The target is an SCP2 sterol-binding domain-containing protein from Sporolactobacillaceae.

Target sequence: MLRERSEHFIDALSQKPSLTPLYKNRRFTVEIQDGYERVWIELADGKCRLLDTEPLEVDITVSGDAQMIETLMDGRERMLLMDEEGRLEVDGTLRNLLALESLFVLTGDEADSWHHRA

Starting nanobody, numbered sequentially along the chain: QVQLQESGGGLVQAGGSLRLSCAASGNISSFRYMGWYRQAPGKERELVASITRFGRTIYADSVKGRFTISRDNAKNTVYLQMNSLKPEDTAVYYCAATNIRIYGRERYSPEFYTYWGQGTQVTVSS

A model of the two together, with the target as the first chain:
């Protein structure tokens, strides 16, 4: 479920303080929808949390079917490539999108393998 | 080759409703963005509403709460339900579509839309 995946992402990010520079000096509000649920994630000031209500402003939107959102949040494929191929729809500034993409990749299922690659 | 055909325009009294339809034809089964623009005499063409392939919507502030954009993927058709119409809604309404990837606020700009219908007149009498 999208909410559970979002909680997993938040937990994984909290365990990797080396990633904090990607969001510590600005506010990053993300809306993700998979056709069944919508979630809002706020990354700001070295903190990451799931919002209970729709925020006034959103910096990034991500839309796709549930399987594509799963692929994205597992860090298995790059977000902007999936968007270019039409498997996702994303919106936001390019800088914010690249930062979010890196967070998904670096907290995903294969994150440790990225650190040990030859 | 893609053609967009609007329908549903007409004359309506203030406070009334109209529903516009835009059917797409050609070899493209879906577009990254589809939407409605309008142009009143002597004014620039402005965004009314846009909907993405995955159902995300954007509305101009002047129509928020009164207009609803929706899509029927099976028919490759986009609808604009216009309620509580005002004389200032009087304009030619154009359907537009594009597969160009648009980042950020540039999605409001008509210059990035590739395909346009011929327009349908909506006239709201006071």
């Amino acid at each position: 479920m999208l909410r559970e995946r979002s909680e997993h992402f938040i937990d994984a990010l909290s365990q990797k303080p080396s990633l904090t520079p990607l969001y510590k000096n600005r506010r990053f509000t993300v809306e993700i929808q998979d056709g069944y649920e919508r979630v809002w994630i706020e990354l700001a000031d070295g903190k990451c949390r799931l919002l209970d209500t729709e925020p006034l402003e959103v910096d990034i939107t991500v839309s796709g079917d549930a399987q594509m959102i799963e692929t994205l949040m597992d860090g298995r494929e790059r977000m902007l490539l999936m968007d270019e191929e039409g498997r996702l729809e994303v919106d936001g500034t390019l800088r914010n999108l690249l930062a979010l993409e890196s967070l998904f990749v670096l907290t995903g299922d294969e994150a440790d393998s990225w650190h040990h690659r030859a | 080759q893609v053609q967009l055909q609007e329908s549903g325009g007409g004359l309506v009294q203030a406070g009334g409703s109209l529903r516009l339809s835009c059917a797409a034809s050609g070899n493209i089964s879906s577009f990254r963005y589809m939407g409605w623009y309008r142009q009143a005499p002597g004014k620039e063409r402005e965004l009314v509403a846009s909907i993405t392939r995955f159902g995300r919507t954007i509305y101009a502030d002047s129509v928020k709460g009164r207009f609803t954009i929706s899509r029927d993927n099976a028919k490759n058709t986009v609808y604009l339900q216009m309620n509580s119409l005002k004389p200032e809604d009087t304009a030619v309404y154009y359907c537009a579509a594009t597969n160009i990837r648009i980042y950020g606020r540039e999605r409001y700009s008509p210059e990035f839309y590739t395909y346009w219908g011929q327009g349908t007149q909506v006239t709201v009498s006071s």

Every structure and binding effect described here is computed, not measured.

## Mutant 1: positions 52 and 103

When the binder takes threonine 52 to aspartate and tyrosine 103 to asparagine, the predicted complex is weaker. Neither this mutant nor the starting design docks reliably, so contacts cannot say why. The start remains our template, the best design so far.

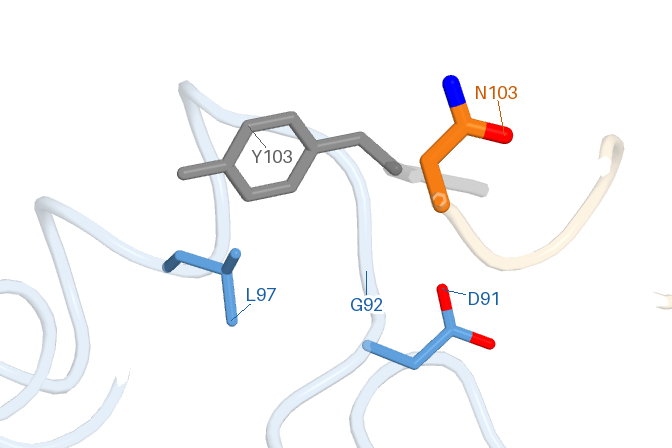
Tyrosine 103 to asparagine near target Asp91, Gly92 and Leu97, with the old side chain gray, the new one orange and target residues blue. Each close-up shows one of several predicted models, with close polar atoms joined by dashes; the text counts only contacts that most of the models share.

## Mutant 2: position 56

The arginine 56 to aspartate variant is one to drop, with worse predicted binding. It reverses a charge in the CDR2 loop, hinting that acid is unwelcome here, though the pose remains uncertain.

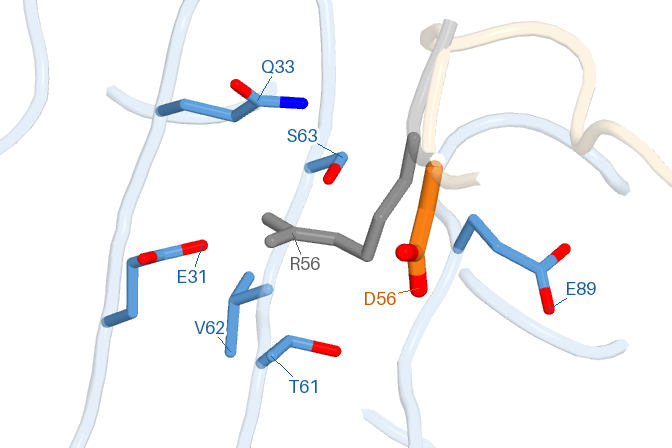
Arginine 56 to aspartate near target Glu31, Thr61 and Ser63.

## Mutant 3: positions 54 and 56

Changing phenylalanine 54 to leucine and arginine 56 to isoleucine weakens predicted binding. CDR2 loses both an aromatic ring and a positive charge, and either could be responsible.

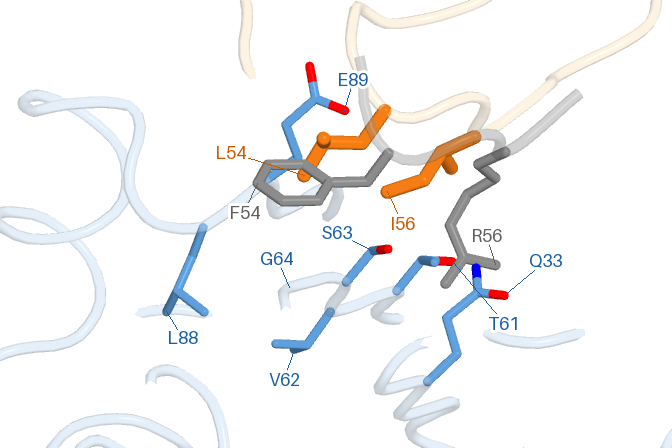
Phenylalanine 54 to leucine and arginine 56 to isoleucine near target Thr61, Ser63 and Glu89.

## Mutant 4: positions 52 and 56

The form carrying threonine 52 to leucine and arginine 56 to glutamine is expected to grip less tightly. Again, there is no dependable pose to explain the loss.

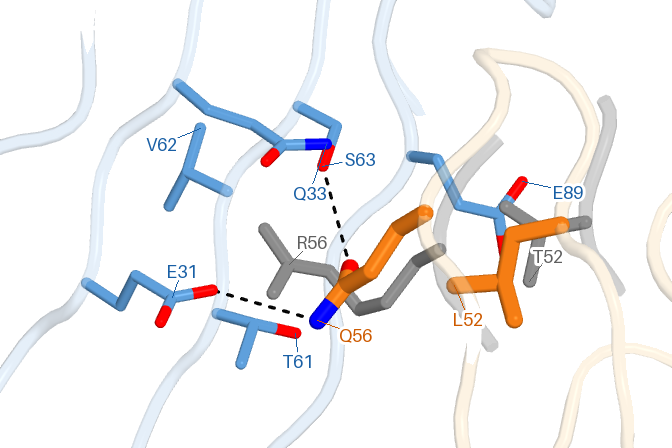
Threonine 52 to leucine and arginine 56 to glutamine near target Glu31, Ser63 and Glu89.

## Mutant 5: position 103

With tyrosine 103 to glutamate in place, the modelled binder engages the target better and becomes the template. A credible pose now emerges, but Glu103, in CDR3, only grazes target Gly92 and Leu94, too little to explain the gain.

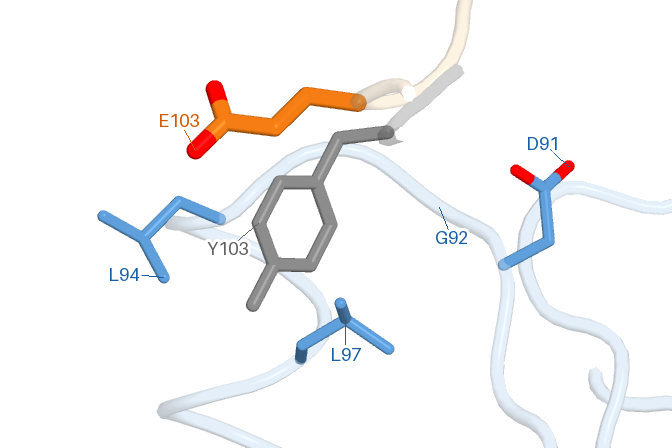
Tyrosine 103 to glutamate near target Gly92 and Leu94.

## Mutant 6: positions 33 and 101

Mutating tyrosine 33 to serine and arginine 101 to phenylalanine leaves the predicted hold far looser. In the template, Tyr33 of CDR1 brushes target Glu89, while Arg101 of CDR3 forms a salt bridge with target Asp83. The mutant has no clear pose. Losing that charge pair is a plausible cause, though neither mutation is tested alone.

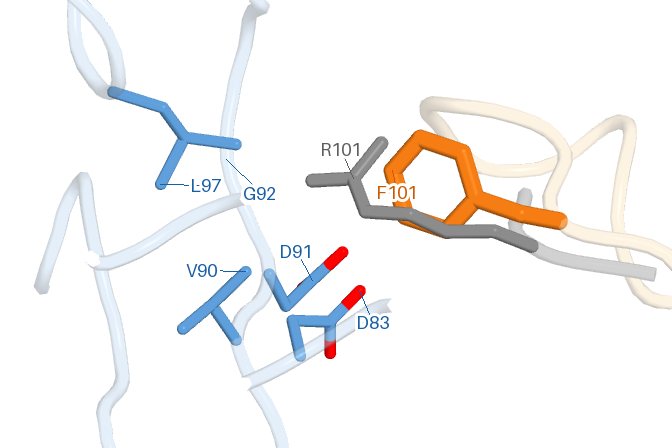
Arginine 101 to phenylalanine near target Asp83, Asp91 and Leu97.

## Mutant 7: positions 53 and 104

When arginine 53 to tyrosine and glycine 104 to histidine are introduced, the computed complex is weaker. Template Arg53 rests against target Gly86, and Gly104 skims target Asp91. The new rings may fit poorly, but the mutant's placement is too uncertain to tell.

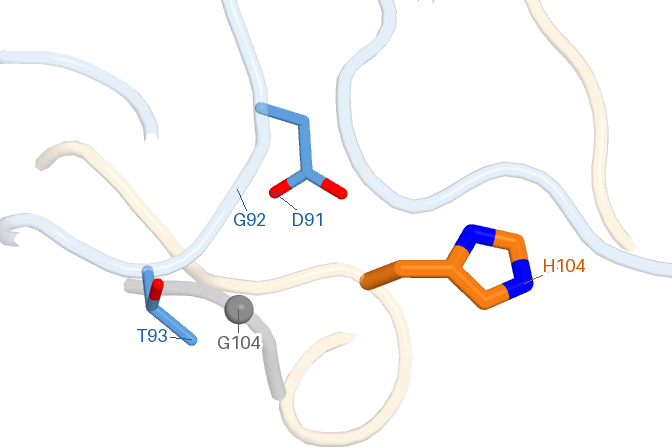
Glycine 104 to histidine, overlaid on the template's pose, near target Asp91, Gly92 and Thr93.

## Mutant 8: positions 54 and 56

The variant with phenylalanine 54 to leucine and arginine 56 to glutamine is a discard, predicted to bind worse. Template Phe54 lies against target Ser63, Gly64, Arg87, Leu88 and Glu89. Binder Arg56 pairs with the target's Glu31, leans on its Thr61 and hydrogen-bonds to its Ser63. Without the flat ring and the charge, no convincing pose remains.

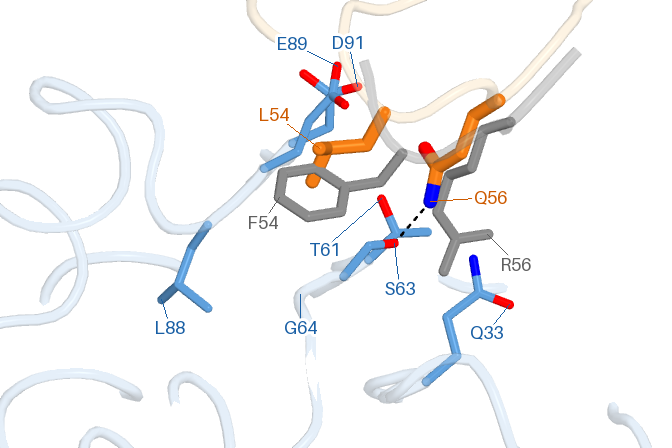
Phenylalanine 54 to leucine and arginine 56 to glutamine near target Thr61, Ser63 and Leu88.

## Mutant 9: positions 56 and 103

Changing arginine 56 to asparagine and glutamate 103 to arginine greatly weakens predicted binding, and the pose becomes unreliable. Neutral asparagine cannot keep the salt bridge to target Glu31, and the reversed charge near target Gly92 and Leu94 may add to the cost.

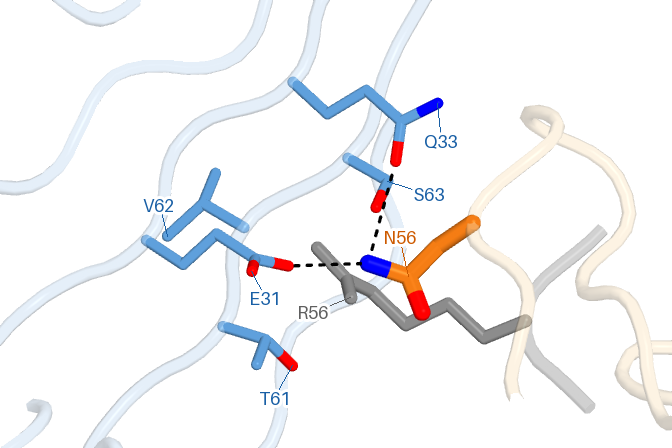
Arginine 56 to asparagine near target Glu31, Thr61 and Ser63.

## Mutant 10: positions 52 and 102

The form with threonine 52 to asparagine and isoleucine 102 to phenylalanine is predicted to grip far more tightly, and becomes the template.

Where Thr52 hydrogen-bonds to target Glu89, Asn52 bonds to target Ser63, taking over from binder Arg56, while still touching Glu89. Ile102 hardly reaches target Asp91, but Phe102 sits against it, with hydrogen bonds involving the backbone to both Asp91 and target Gly92. Binder Arg32 also gains a salt bridge to target Glu89 and a bond to the backbone of target Val90. The loops seem better seated along the target's strands, though the two mutations' contributions cannot be separated.

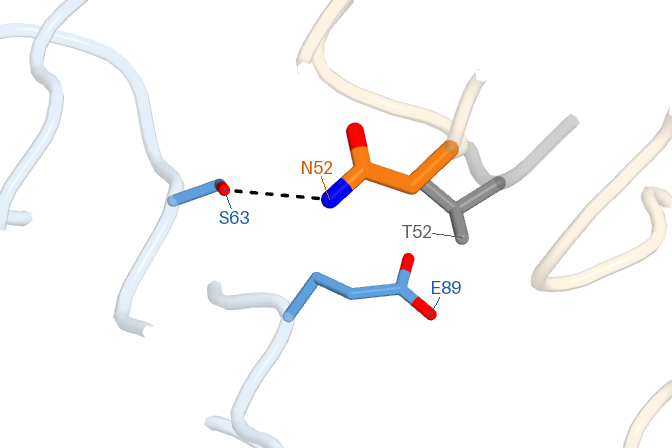
Threonine 52 to asparagine near target Ser63 and Glu89.

## Mutant 11: positions 52 and 103

With asparagine 52 to serine and glutamate 103 to tyrosine in place, predicted engagement is far worse than the template's. The shorter Ser52 bonds to target Glu89 instead of Ser63. Glu103 lies against target Gly92 and Thr93, whereas Tyr103 shifts to target Leu94 and Leu97. Binder Arg32 lets go of target Glu89 and Val90, and new hydrogen bonds elsewhere apparently fail to compensate.

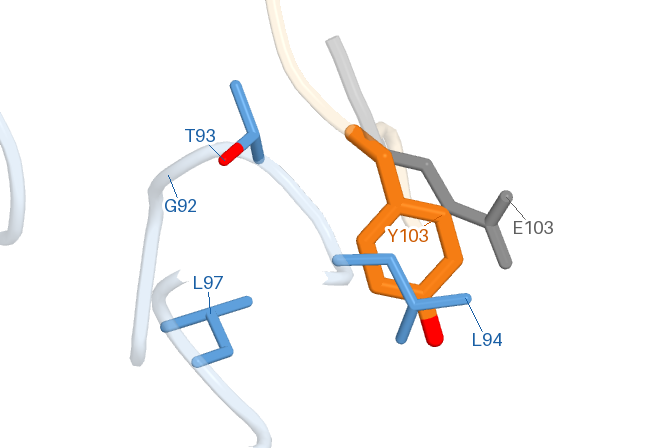
Glutamate 103 to tyrosine, with the template overlaid on the new pose, near target Thr93, Leu94 and Leu97.

## Mutant 12: position 103

Glutamate 103 to tyrosine alone leaves the computed hold looser. The ring again trades target Gly92 and Thr93 for Leu94 and Leu97. That looks like a good hydrophobic match, but binder Arg32 and Tyr33 lose polar links to target Asp91, which may outweigh it. The drop is smaller than in mutant 11, suggesting that Ser52 carries its own cost.

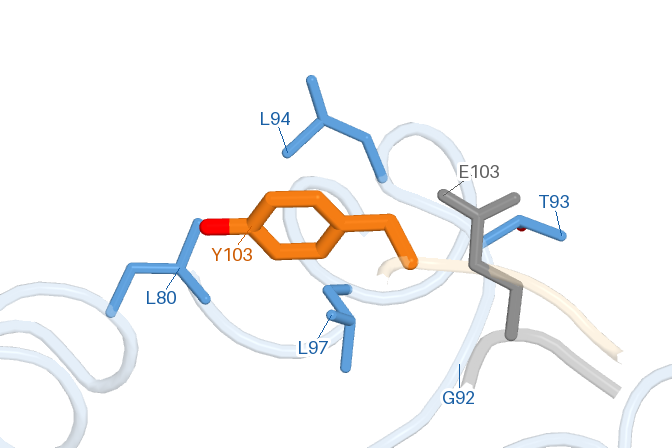
Glutamate 103 to tyrosine near target Gly92, Thr93, Leu94 and Leu97.

## Mutant 13: position 54

When phenylalanine 54 to leucine is introduced alone, the modelled complex is far weaker. Leucine keeps target Leu88 and Glu89 but loses Ser63, Gly64 and Arg87. Binder Arg32 also sheds contacts, while Arg53 gains some. Hydrophobicity alone seems insufficient here: the broad ring probably matters because it spans two stretches of the target chain.

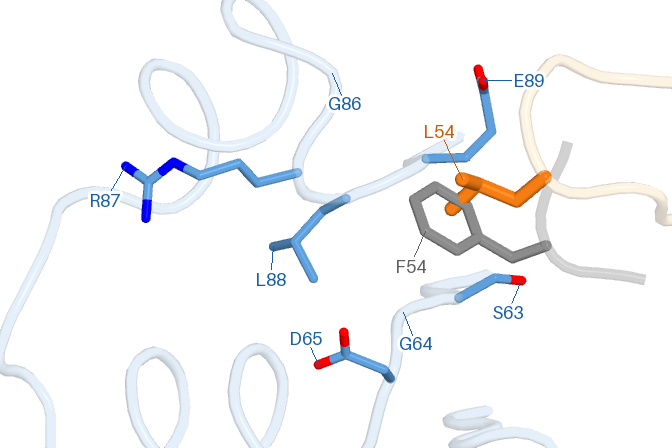
Phenylalanine 54 to leucine near target Ser63, Gly64, Arg87, Leu88 and Glu89.

## Mutant 14: positions 54 and 103

The variant combining phenylalanine 54 to leucine and glutamate 103 to tyrosine is one to drop, with far worse predicted binding. Each mutation is unfavorable alone, and together they leave no trustworthy pose.

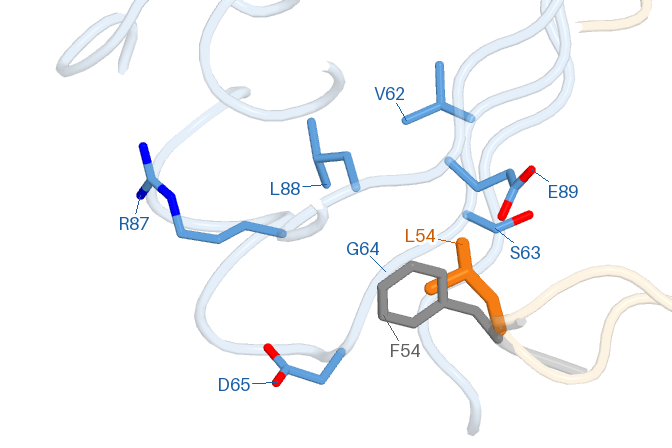
Phenylalanine 54 to leucine, overlaid on the template's pose, near target Ser63, Gly64 and Leu88.

## Mutant 15: positions 54 and 101

Changing phenylalanine 54 to isoleucine and arginine 101 to tyrosine sharply weakens expected binding. Template Arg101 pairs with the target's Asp83, bonds to its Val90 backbone and lies along its Asp91 and Leu97. Removing that charge along with the Phe54 ring plausibly costs two anchors, and the mutant cannot be placed with confidence.

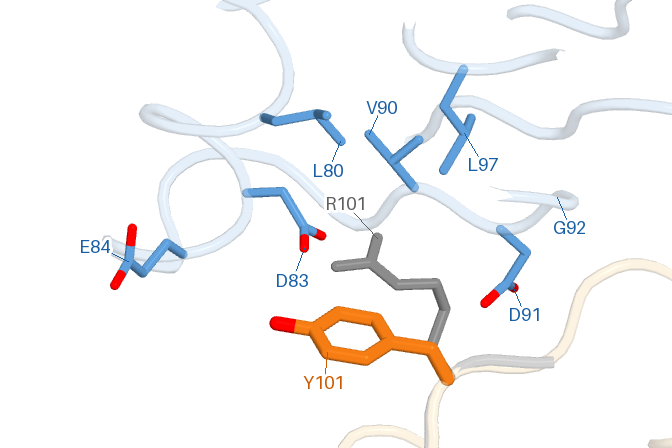
Arginine 101 to tyrosine, overlaid on the template's pose, near target Asp83, Val90 and Leu97.

## Mutant 16: positions 33 and 105

The form with tyrosine 33 to histidine and arginine 105 to glycine is predicted to grip more tightly, and both mutations are kept. The smaller His33 retains tyrosine's hydrogen bond to target Asp91 without pressing against it. Position 105 makes no lasting target contact in either form.

Binder Arg53 gains a salt bridge to target Asp83 and a bond to the backbone of target Leu88. Meanwhile, binder Arg32 and Arg101 lose their bonds to target Val90, and Arg32 its bridge to Asp91. These trades do not clearly explain the gain.

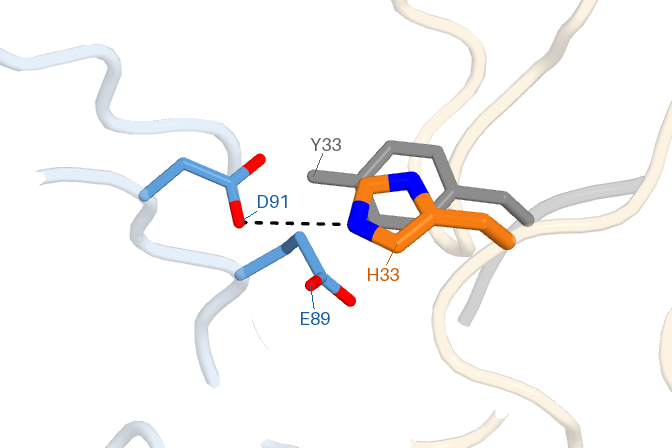
Tyrosine 33 to histidine near target Glu89 and Asp91.

## What this target wants

Mutant 16 is the best design overall, carrying His33, Asn52, Phe102, Glu103 and Gly105. It is predicted to bind far better than the start, with moderate confidence in its interface.

Final sequence: QVQLQESGGGLVQAGGSLRLSCAASGNISSFRHMGWYRQAPGKERELVASINRFGRTIYADSVKGRFTISRDNAKNTVYLQMNSLKPEDTAVYYCAATNIRFEGGERYSPEFYTYWGQGTQVTVSS

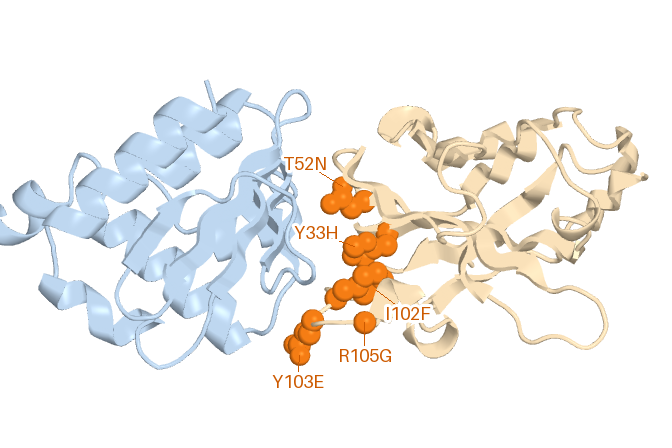
The final complex, with the target pale blue, the binder pale orange and side chains that differ from the start as orange spheres.

The predictions favor a binder that meets this acidic surface with arginines. Binder Arg32 and Arg53 pair with target Asp83 and Glu89, Arg56 with target Glu31, and Arg101 with target Asp83. They also favor a broad aromatic ring at binder position 54 and glutamate over tyrosine at 103, both supported by single mutations.

The remaining preferences come from paired mutations: Asn52 and His33 as hydrogen-bond partners for target Ser63 and Asp91, respectively, and an aromatic Phe102 lying along target Asp91 and Gly92.

The predictions argue against aliphatic replacements for Phe54, serine at 52, and giving up the positive charge at 56 or, less certainly, at 53 and 101.